# Editing a nanobody against an ankyrin

The target is an ankyrin from Gammaproteobacteria.

Target sequence: MSIKNLPADYLLAAQQGDIDKVKTCLALGVDINTCDRQGKTAITLASLYQQYACVQALIDAGADINKQDHTCLNPFLISCLNDDLTLLRIILPAKPDLNCVTRFWRCRPDACL

Starting nanobody, numbered sequentially along the chain: QVQLQESGGGLVQAGESLRLSCAASGGTFSTKSMGWFRQAPGKEREFVASIIVSSGRTYAMDFVKGRFTISRDNSKNTLYLQMNSLKPEDTAVYYCAASLLRRLSESAEFYAYWGQGTQVTVSS

This is the structural model for those sequences.
Amino acid sequence: MSIKNLPADYLLAAQQGDIDKVKTCLALGVDINTCDRQGKTAITLASLYQQYACVQALIDAGADINKQDHTCLNPFLISCLNDDLTLLRIILPAKPDLNCVTRFWRCRPDACL
Amino acid sequence: QVQLQESGGGLVQAGESLRLSCAASGGTFSTKSMGWFRQAPGKEREFVASIIVSSGRTYAMDFVKGRFTISRDNSKNTLYLQMNSLKPEDTAVYYCAASLLRRLSESAEFYAYWGQGTQVTVSS
Repeated sequence: MSIKNLPADYLLAAQQGDIDKVKTCLALGVDINTCDRQGKTAITLASLYQQYACVQALIDAGADINKQDHTCLNPFLISCLNDDLTLLRIILPAKPDLNCVTRFWRCRPDACL
Repeated sequence: QVQLQESGGGLVQAGESLRLSCAASGGTFSTKSMGWFRQAPGKEREFVASIIVSSGRTYAMDFVKGRFTISRDNSKNTLYLQMNSLKPEDTAVYYCAASLLRRLSESAEFYAYWGQGTQVTVSS
């Protein structure tokens, strides 16, 4: 495992739901809130790919659930847009900032809400 | 990873019809919406139409309304674009795209997966 690629390996692991690798990358010192070129954090990628156990693990590790990517998405917005009740049940106890809904509509009027 | 493969392009005369197909494979469970984009030589890629996988709700640009119809066969994981009354200005490479979001969106950045494209050429 190369430390040079640590952020990329971490983000891919979250997308794939590989919780052991996510925890290893965190232990090696990756910024839990690092993001890809589209602004997507590990928890946003896990949310998009329905990696529910990984979403919960990232919440437990202190991930920022509110950060919006370059398309103005975060885990709460993803749960709403996709009607993903499983994700919503995981995210709600972490008390997401609900003002993100207004910011999303102003950011992405093309989303046809 | 979702893989998308377009087919059905070709050379046709103005006024004729074509049906494009886009076969999806590999992890298609996570795909919530799909769309068609096109790119003519020297122009920016432009949105054509999109469909919500679960509901079948569709949205299409005004320049193709009444002529193009997007549809999907969920049992075959195949997206279609029926293109009627083709015009020379419809000449482009047509791309299939898939999104992890259940939204009808014109923005390419909402789409995570892209096919290689199929050429449609409409002569007068």

All structures and binding effects here are computed, not measured.

## Step 1: Does L101P weaken the interaction?

The binder's Leu101, in CDR3, rests against the target's Leu48 and Leu73.

Prediction: Yes, severely. No reliable pose emerges. Proline shortens the hydrophobic side chain and constrains the backbone, and either could unseat the loop.

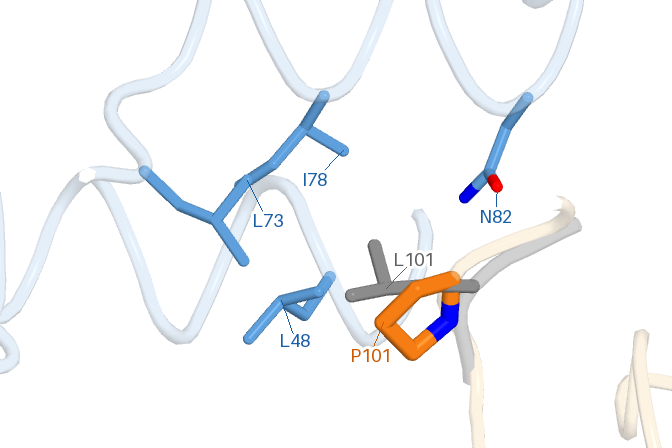
L101P overlaid on the incumbent's pose, with the old side chain gray, the new one orange, and target Leu48, Leu73, Ile78 and Asn82 blue. Only one of the repeated predictions is pictured each time, with dashes for its possible hydrogen bonds; the text follows the consensus of the predictions, so the two can differ.

## Step 2: How do L101N and E109K affect recognition?

Leu101 touches those same target leucines, while the binder's Glu109, also in CDR3, forms a salt bridge with target Arg108.

Prediction: Recognition suffers badly. The model cannot place the binder confidently. A polar group among leucines or a positive charge facing arginine could each be responsible.

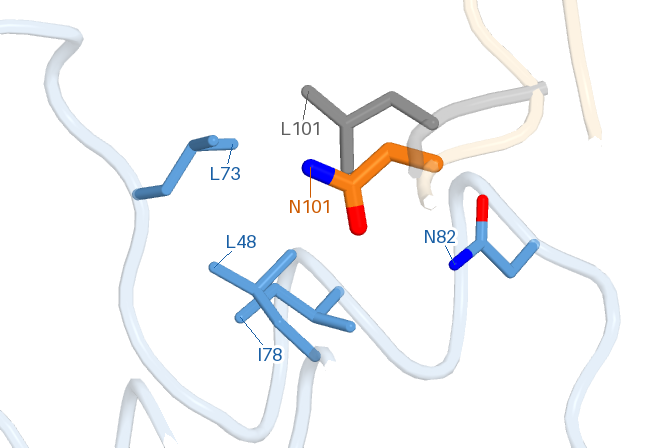
L101N overlaid on the incumbent's pose, near target Leu48, Leu73, Ile78 and Asn82.

## Step 3: Does L100I improve binding?

In CDR3, Leu100 lies against target Leu48 and Tyr49, and its backbone hydrogen-bonds to Asn82.

Prediction: No, it binds far worse. Again there is no dependable pose. Isoleucine is just as greasy but branches nearer the backbone, so shape probably matters here.

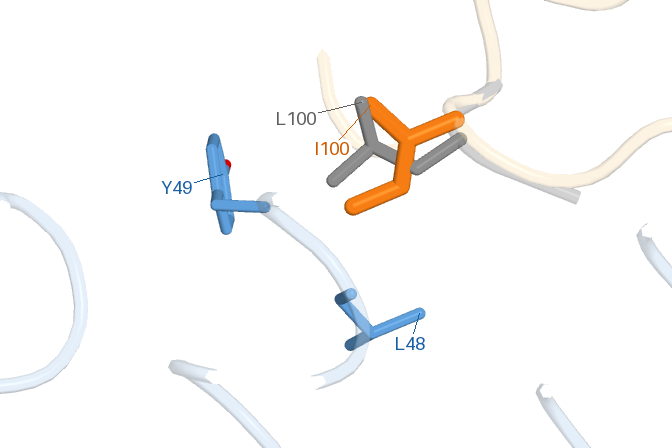
L100I beside target Leu48 and Tyr49.

## Step 4: Where does E106R land relative to the incumbent?

Glu106, in CDR3, only grazes target Asp110.

Prediction: Above it. Arg106 meets target Leu113, which also gains a backbone hydrogen bond with binder Leu104, although binder Ser105 loses its bond to Asp110. Removing a negative charge near that aspartate plausibly helps. E106R is carried forward.

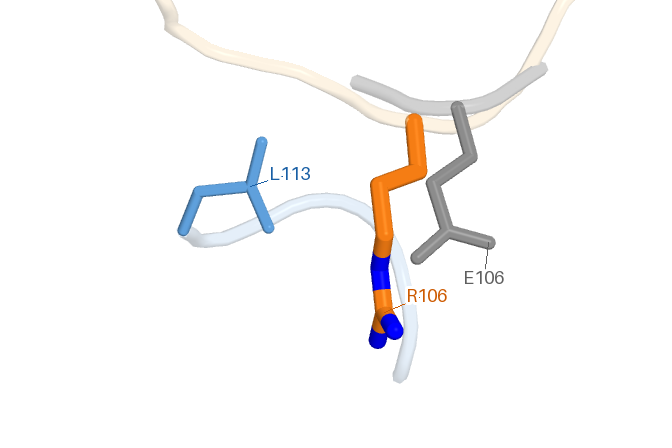
E106R beside target Leu113.

## Step 5: Are R57T and R102G favourable together?

Arg57, in CDR2, brushes target Leu113. Arg102, in CDR3, forms a salt bridge with target Asp83 and both touches Asn82 and hydrogen-bonds to it through the backbone.

Prediction: No, strongly unfavourable. Thr57 makes no lasting contact, Gly102 keeps only the backbone bond, and binder Leu101 leaves target Leu81. The lost salt bridge is a likely cause, though the edits are not separated.

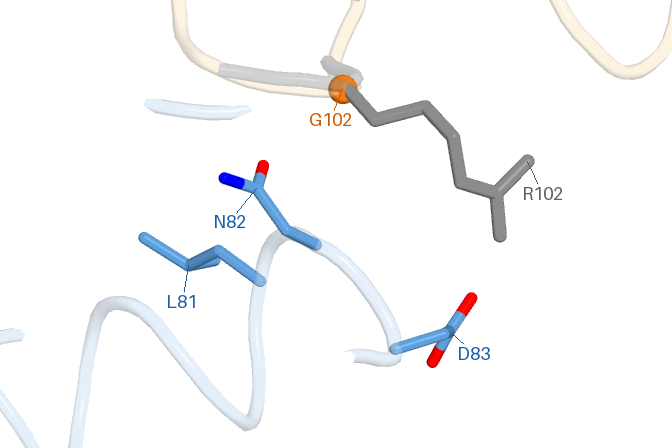
R102G with target Leu81, Asn82 and Asp83.

## Step 6: Does binding survive L101S and R106V intact?

In the incumbent, Leu101 contacts target Leu73 and Leu81, and Arg106 contacts Leu113.

Prediction: No, it weakens drastically. No credible pose is found. Serine probably leaves the hydrophobic patch uncovered, but Val106 may share the blame.

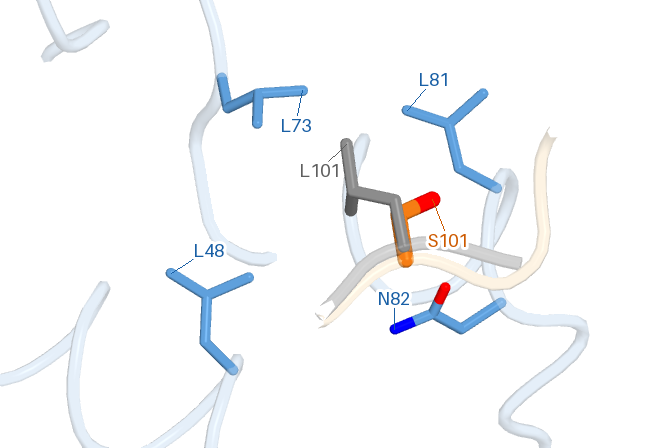
L101S overlaid on the incumbent's pose, near target Leu48, Leu73, Leu81 and Asn82.

## Step 7: Do L101I and S105D weaken the interaction?

Leu101 sits against target Leu73 and Leu81. Ser105, in CDR3, skims target Asp110, Ala111 and Leu113.

Prediction: No, the interaction tightens. Ile101 reaches Leu48 and Ile78 as well, and Asp105 forms a salt bridge with target Arg108. Binder Arg106 now pairs with Asp110, while binder Lys32 loses its hydrogen bond to target Gln50. Fuller packing and matched charges could both contribute. Both edits join the incumbent.

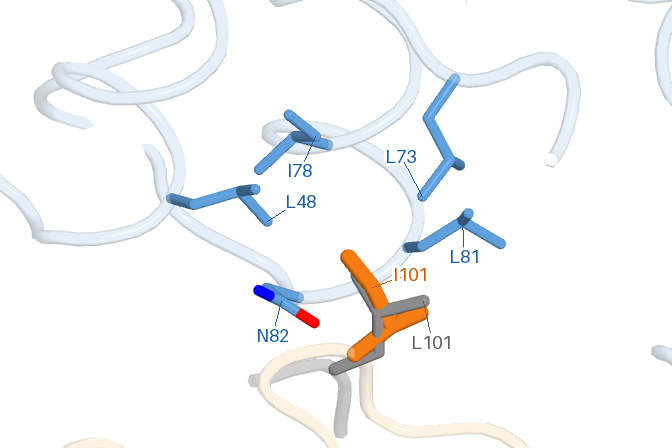
L101I among target Leu48, Leu73, Ile78, Leu81 and Asn82.

## Step 8: How does R103F affect recognition?

Arg103, in CDR3, lies along target Leu81, Phe104 and Ala111, hydrogen-bonding to the Ala111 backbone.

Prediction: Recognition looks essentially the same. Phe103 gives up the hydrogen bond but keeps the packing and adds target Trp105. Nonpolar contact seems to matter more here than charge. The incumbent stays.

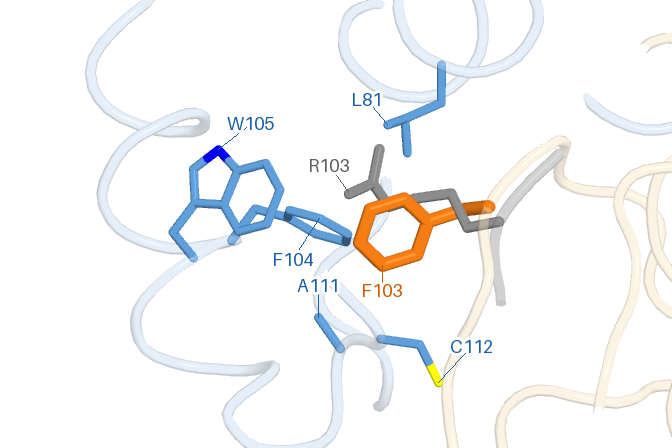
R103F with target Leu81, Phe104, Trp105, Ala111 and Cys112.

## Step 9: Does R57K improve binding?

The binder's Arg57 now hydrogen-bonds to the backbone of target Leu113.

Prediction: No, binding stays about the same. Lys57 has no persistent contact, which suggests that the bond contributes little. Arg57 is retained.

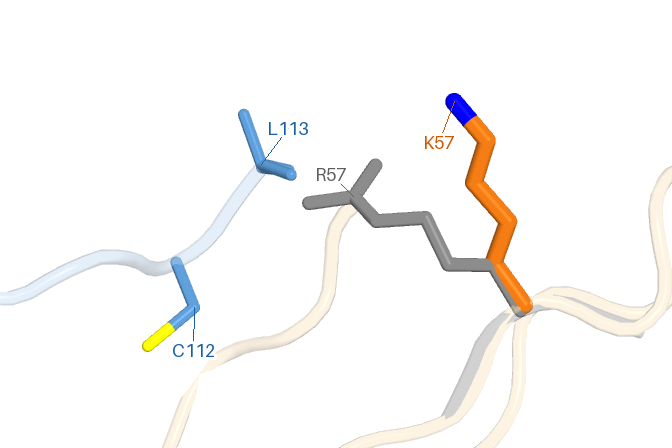
R57K near target Cys112 and Leu113.

## Step 10: Where do R57T and S107R land relative to the incumbent?

Arg57 has that bond to Leu113, and Ser107, in CDR3, lightly touches target Arg108.

Prediction: Below it. Thr57 holds no contact, Arg107 meets target Thr71, and the pose shifts, breaking the salt bridge from binder Asp105 to Arg108. A bulky positive residue near Arg108 is a plausible cause, though it is not tested alone.

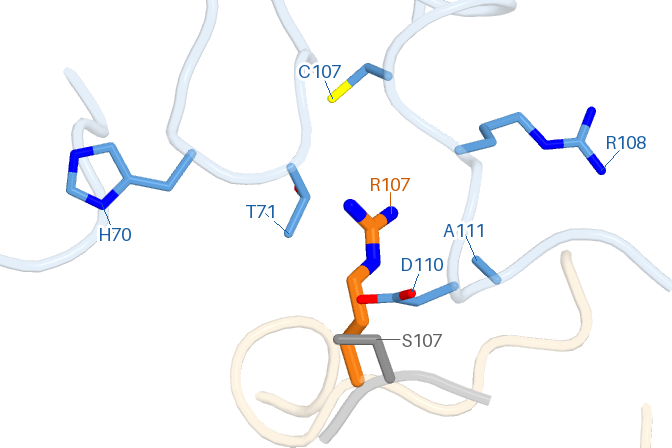
S107R with target His70, Thr71, Cys107, Arg108, Asp110 and Ala111.

## Step 11: Is R102S a favourable edit?

The binder's Arg102 pairs with target Asp83, hydrogen-bonds to the Leu81 backbone, and uses its own backbone to bond with Asn82.

Prediction: No, unfavourable. Like glycine, serine keeps only the Asn82 bond. This single edit suggests that arginine's reach and charge matter.

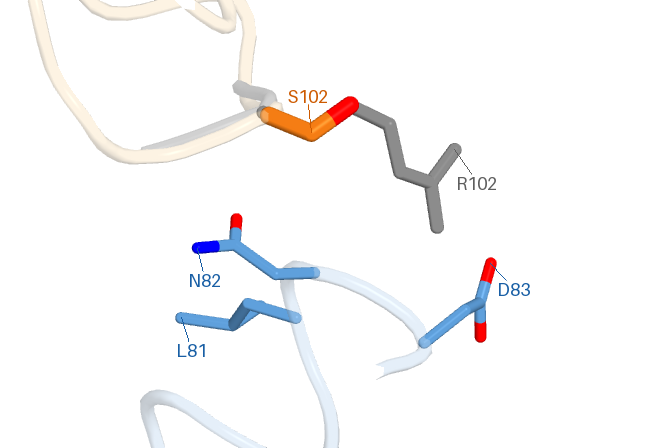
R102S with target Leu81, Asn82 and Asp83.

## Step 12: Does binding survive L104K intact?

Leu104, in CDR3, leans on target Leu113.

Prediction: No, it weakens. Lys104 still touches Leu113, but binder Ile101 loses target Ile78. A long, charged side chain may disturb the loop, though the contacts offer no clear explanation.

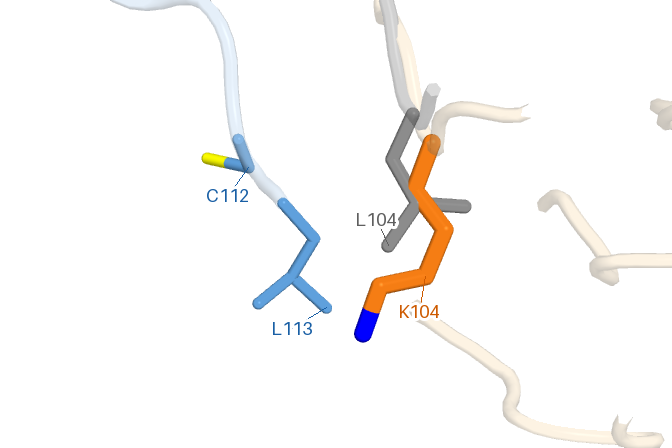
L104K beside target Cys112 and Leu113.

## Step 13: Do S30I and L104S weaken the interaction?

Ser30, in CDR1, has no regular partner on the target, while Leu104 touches Leu113.

Prediction: No, the interaction tightens. Ile30 settles against target Tyr49, and Ser104 nestles against target Cys112, forming a hydrogen bond between their backbones. Added hydrophobic contact may help, as may a small residue that lets the backbones approach. Both edits are kept.

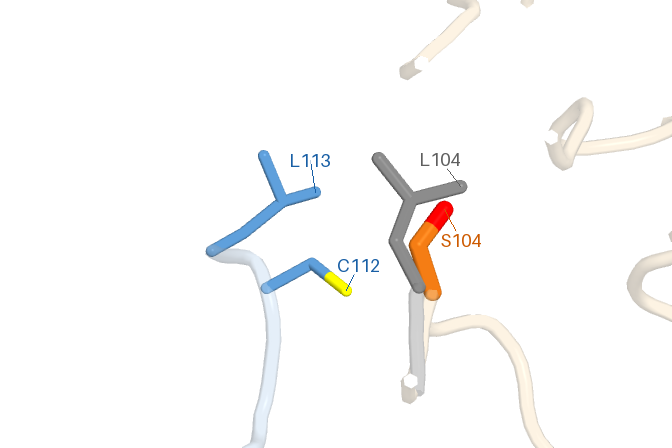
L104S beside target Cys112 and Leu113.

## Step 14: How do L100P and I101L affect recognition?

Leu100 contacts target Leu48 and Tyr49 and bonds to Asn82. Ile101 spans Leu48, Leu73, Ile78 and Leu81.

Prediction: Recognition suffers greatly. Pro100 keeps the backbone bond but loses Tyr49, and Leu101 loses Leu48. Binder Arg103 leaves target Leu81 and Trp105 and approaches the like-charged Arg108. Together the edits appear to loosen the hydrophobic core.

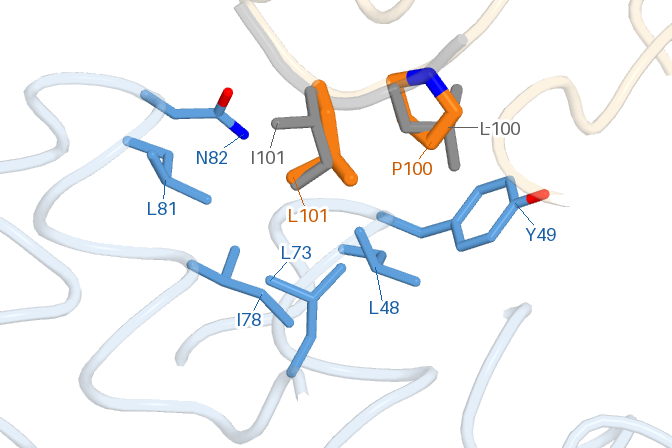
L100P and I101L with target Leu48, Tyr49, Leu73, Ile78, Leu81 and Asn82.

## Step 15: Do I101L and S107I improve binding?

Ile101 covers that same patch, and Ser107 makes only glancing contact with target Arg108.

Prediction: No, the variant binds far worse. Leu101 loses Leu73, while Ile107 presses against target Arg108, Asp110 and Ala111. Binder Ser104 loses its bond to Cys112. Bulk at 107 may displace the loop, but the return to leucine could also be costly.

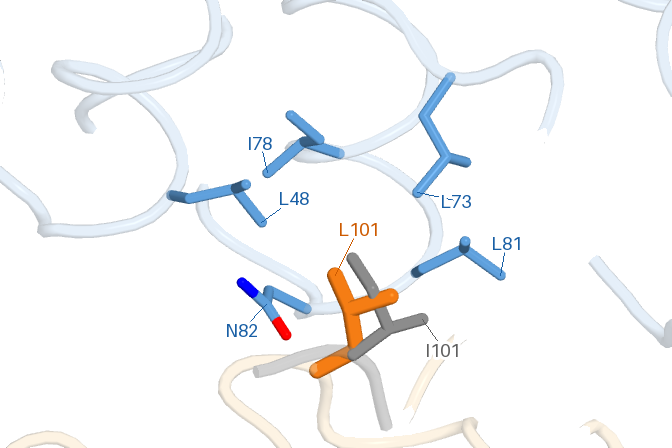
I101L among target Leu48, Leu73, Ile78, Leu81 and Asn82.

## Step 16: Where do K32Y and R103V land relative to the incumbent?

Lys32, in CDR1, grazes target Gln50 and Asn82. Arg103 rests on target Leu81, Trp105 and Leu113.

Prediction: On par. Tyr32 hydrogen-bonds to Gln50 and touches Asn82, while Val103 contacts Leu81 and Ala111. Binder Ile30 and Tyr113 both lose their contacts with target Tyr49, so gains and losses may cancel. Neither edit is kept.

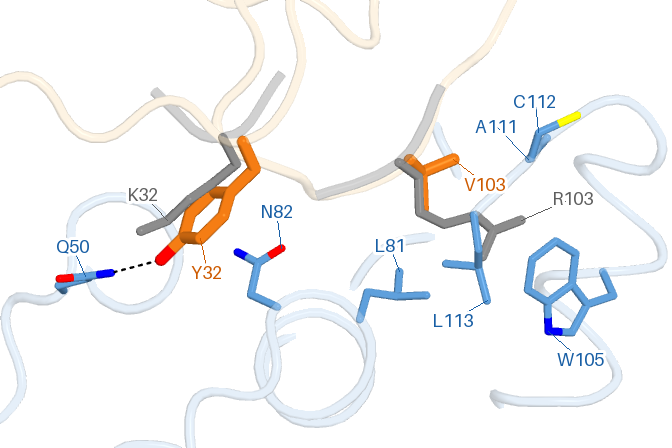
K32Y and R103V with target Gln50, Leu81, Asn82, Trp105, Ala111, Cys112 and Leu113.

## What this target wants

The best design comes from step 13 and carries S30I, L101I, L104S, S105D and E106R. It has a confidently modelled interface and is predicted to bind far better than the start.

Final sequence: QVQLQESGGGLVQAGESLRLSCAASGGTFITKSMGWFRQAPGKEREFVASIIVSSGRTYAMDFVKGRFTISRDNSKNTLYLQMNSLKPEDTAVYYCAASLIRRSDRSAEFYAYWGQGTQVTVSS

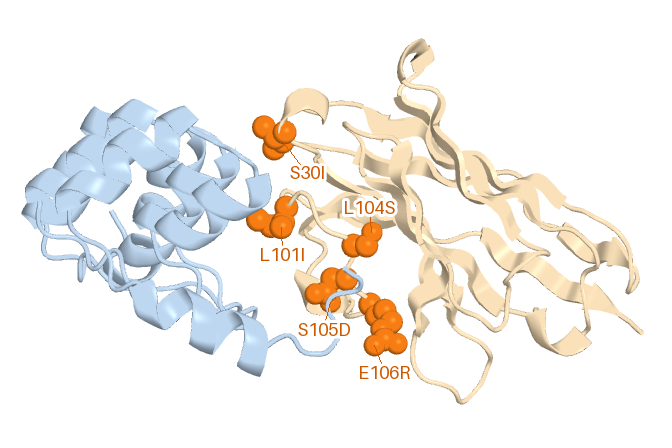
The final complex, with the target pale blue, the binder pale orange, and side chains that differ from the start as orange spheres.

The predictions favour an interface carried by CDR3. Leucine at binder position 100 and isoleucine at 101 cover the target's largely helical patch of Leu48, Tyr49, Leu73, Ile78 and Leu81. Around that core they favour matched charges: Arg102 with target Asp83, Asp105 with target Arg108, and Arg106 with target Asp110. They also favour a small Ser104 against target Cys112 and a hydrophobic Ile30 against Tyr49, although those two edits, like L101I and S105D, are tested only as a pair. Position 103 tolerates nonpolar replacements, and 57 accepts lysine.

The predictions argue against proline or polar residues in the core, isoleucine at 100, a short side chain at 102, lysine at 104 and bulk at 107. The evidence against polar core residues and bulk at 107 comes only from combined edits.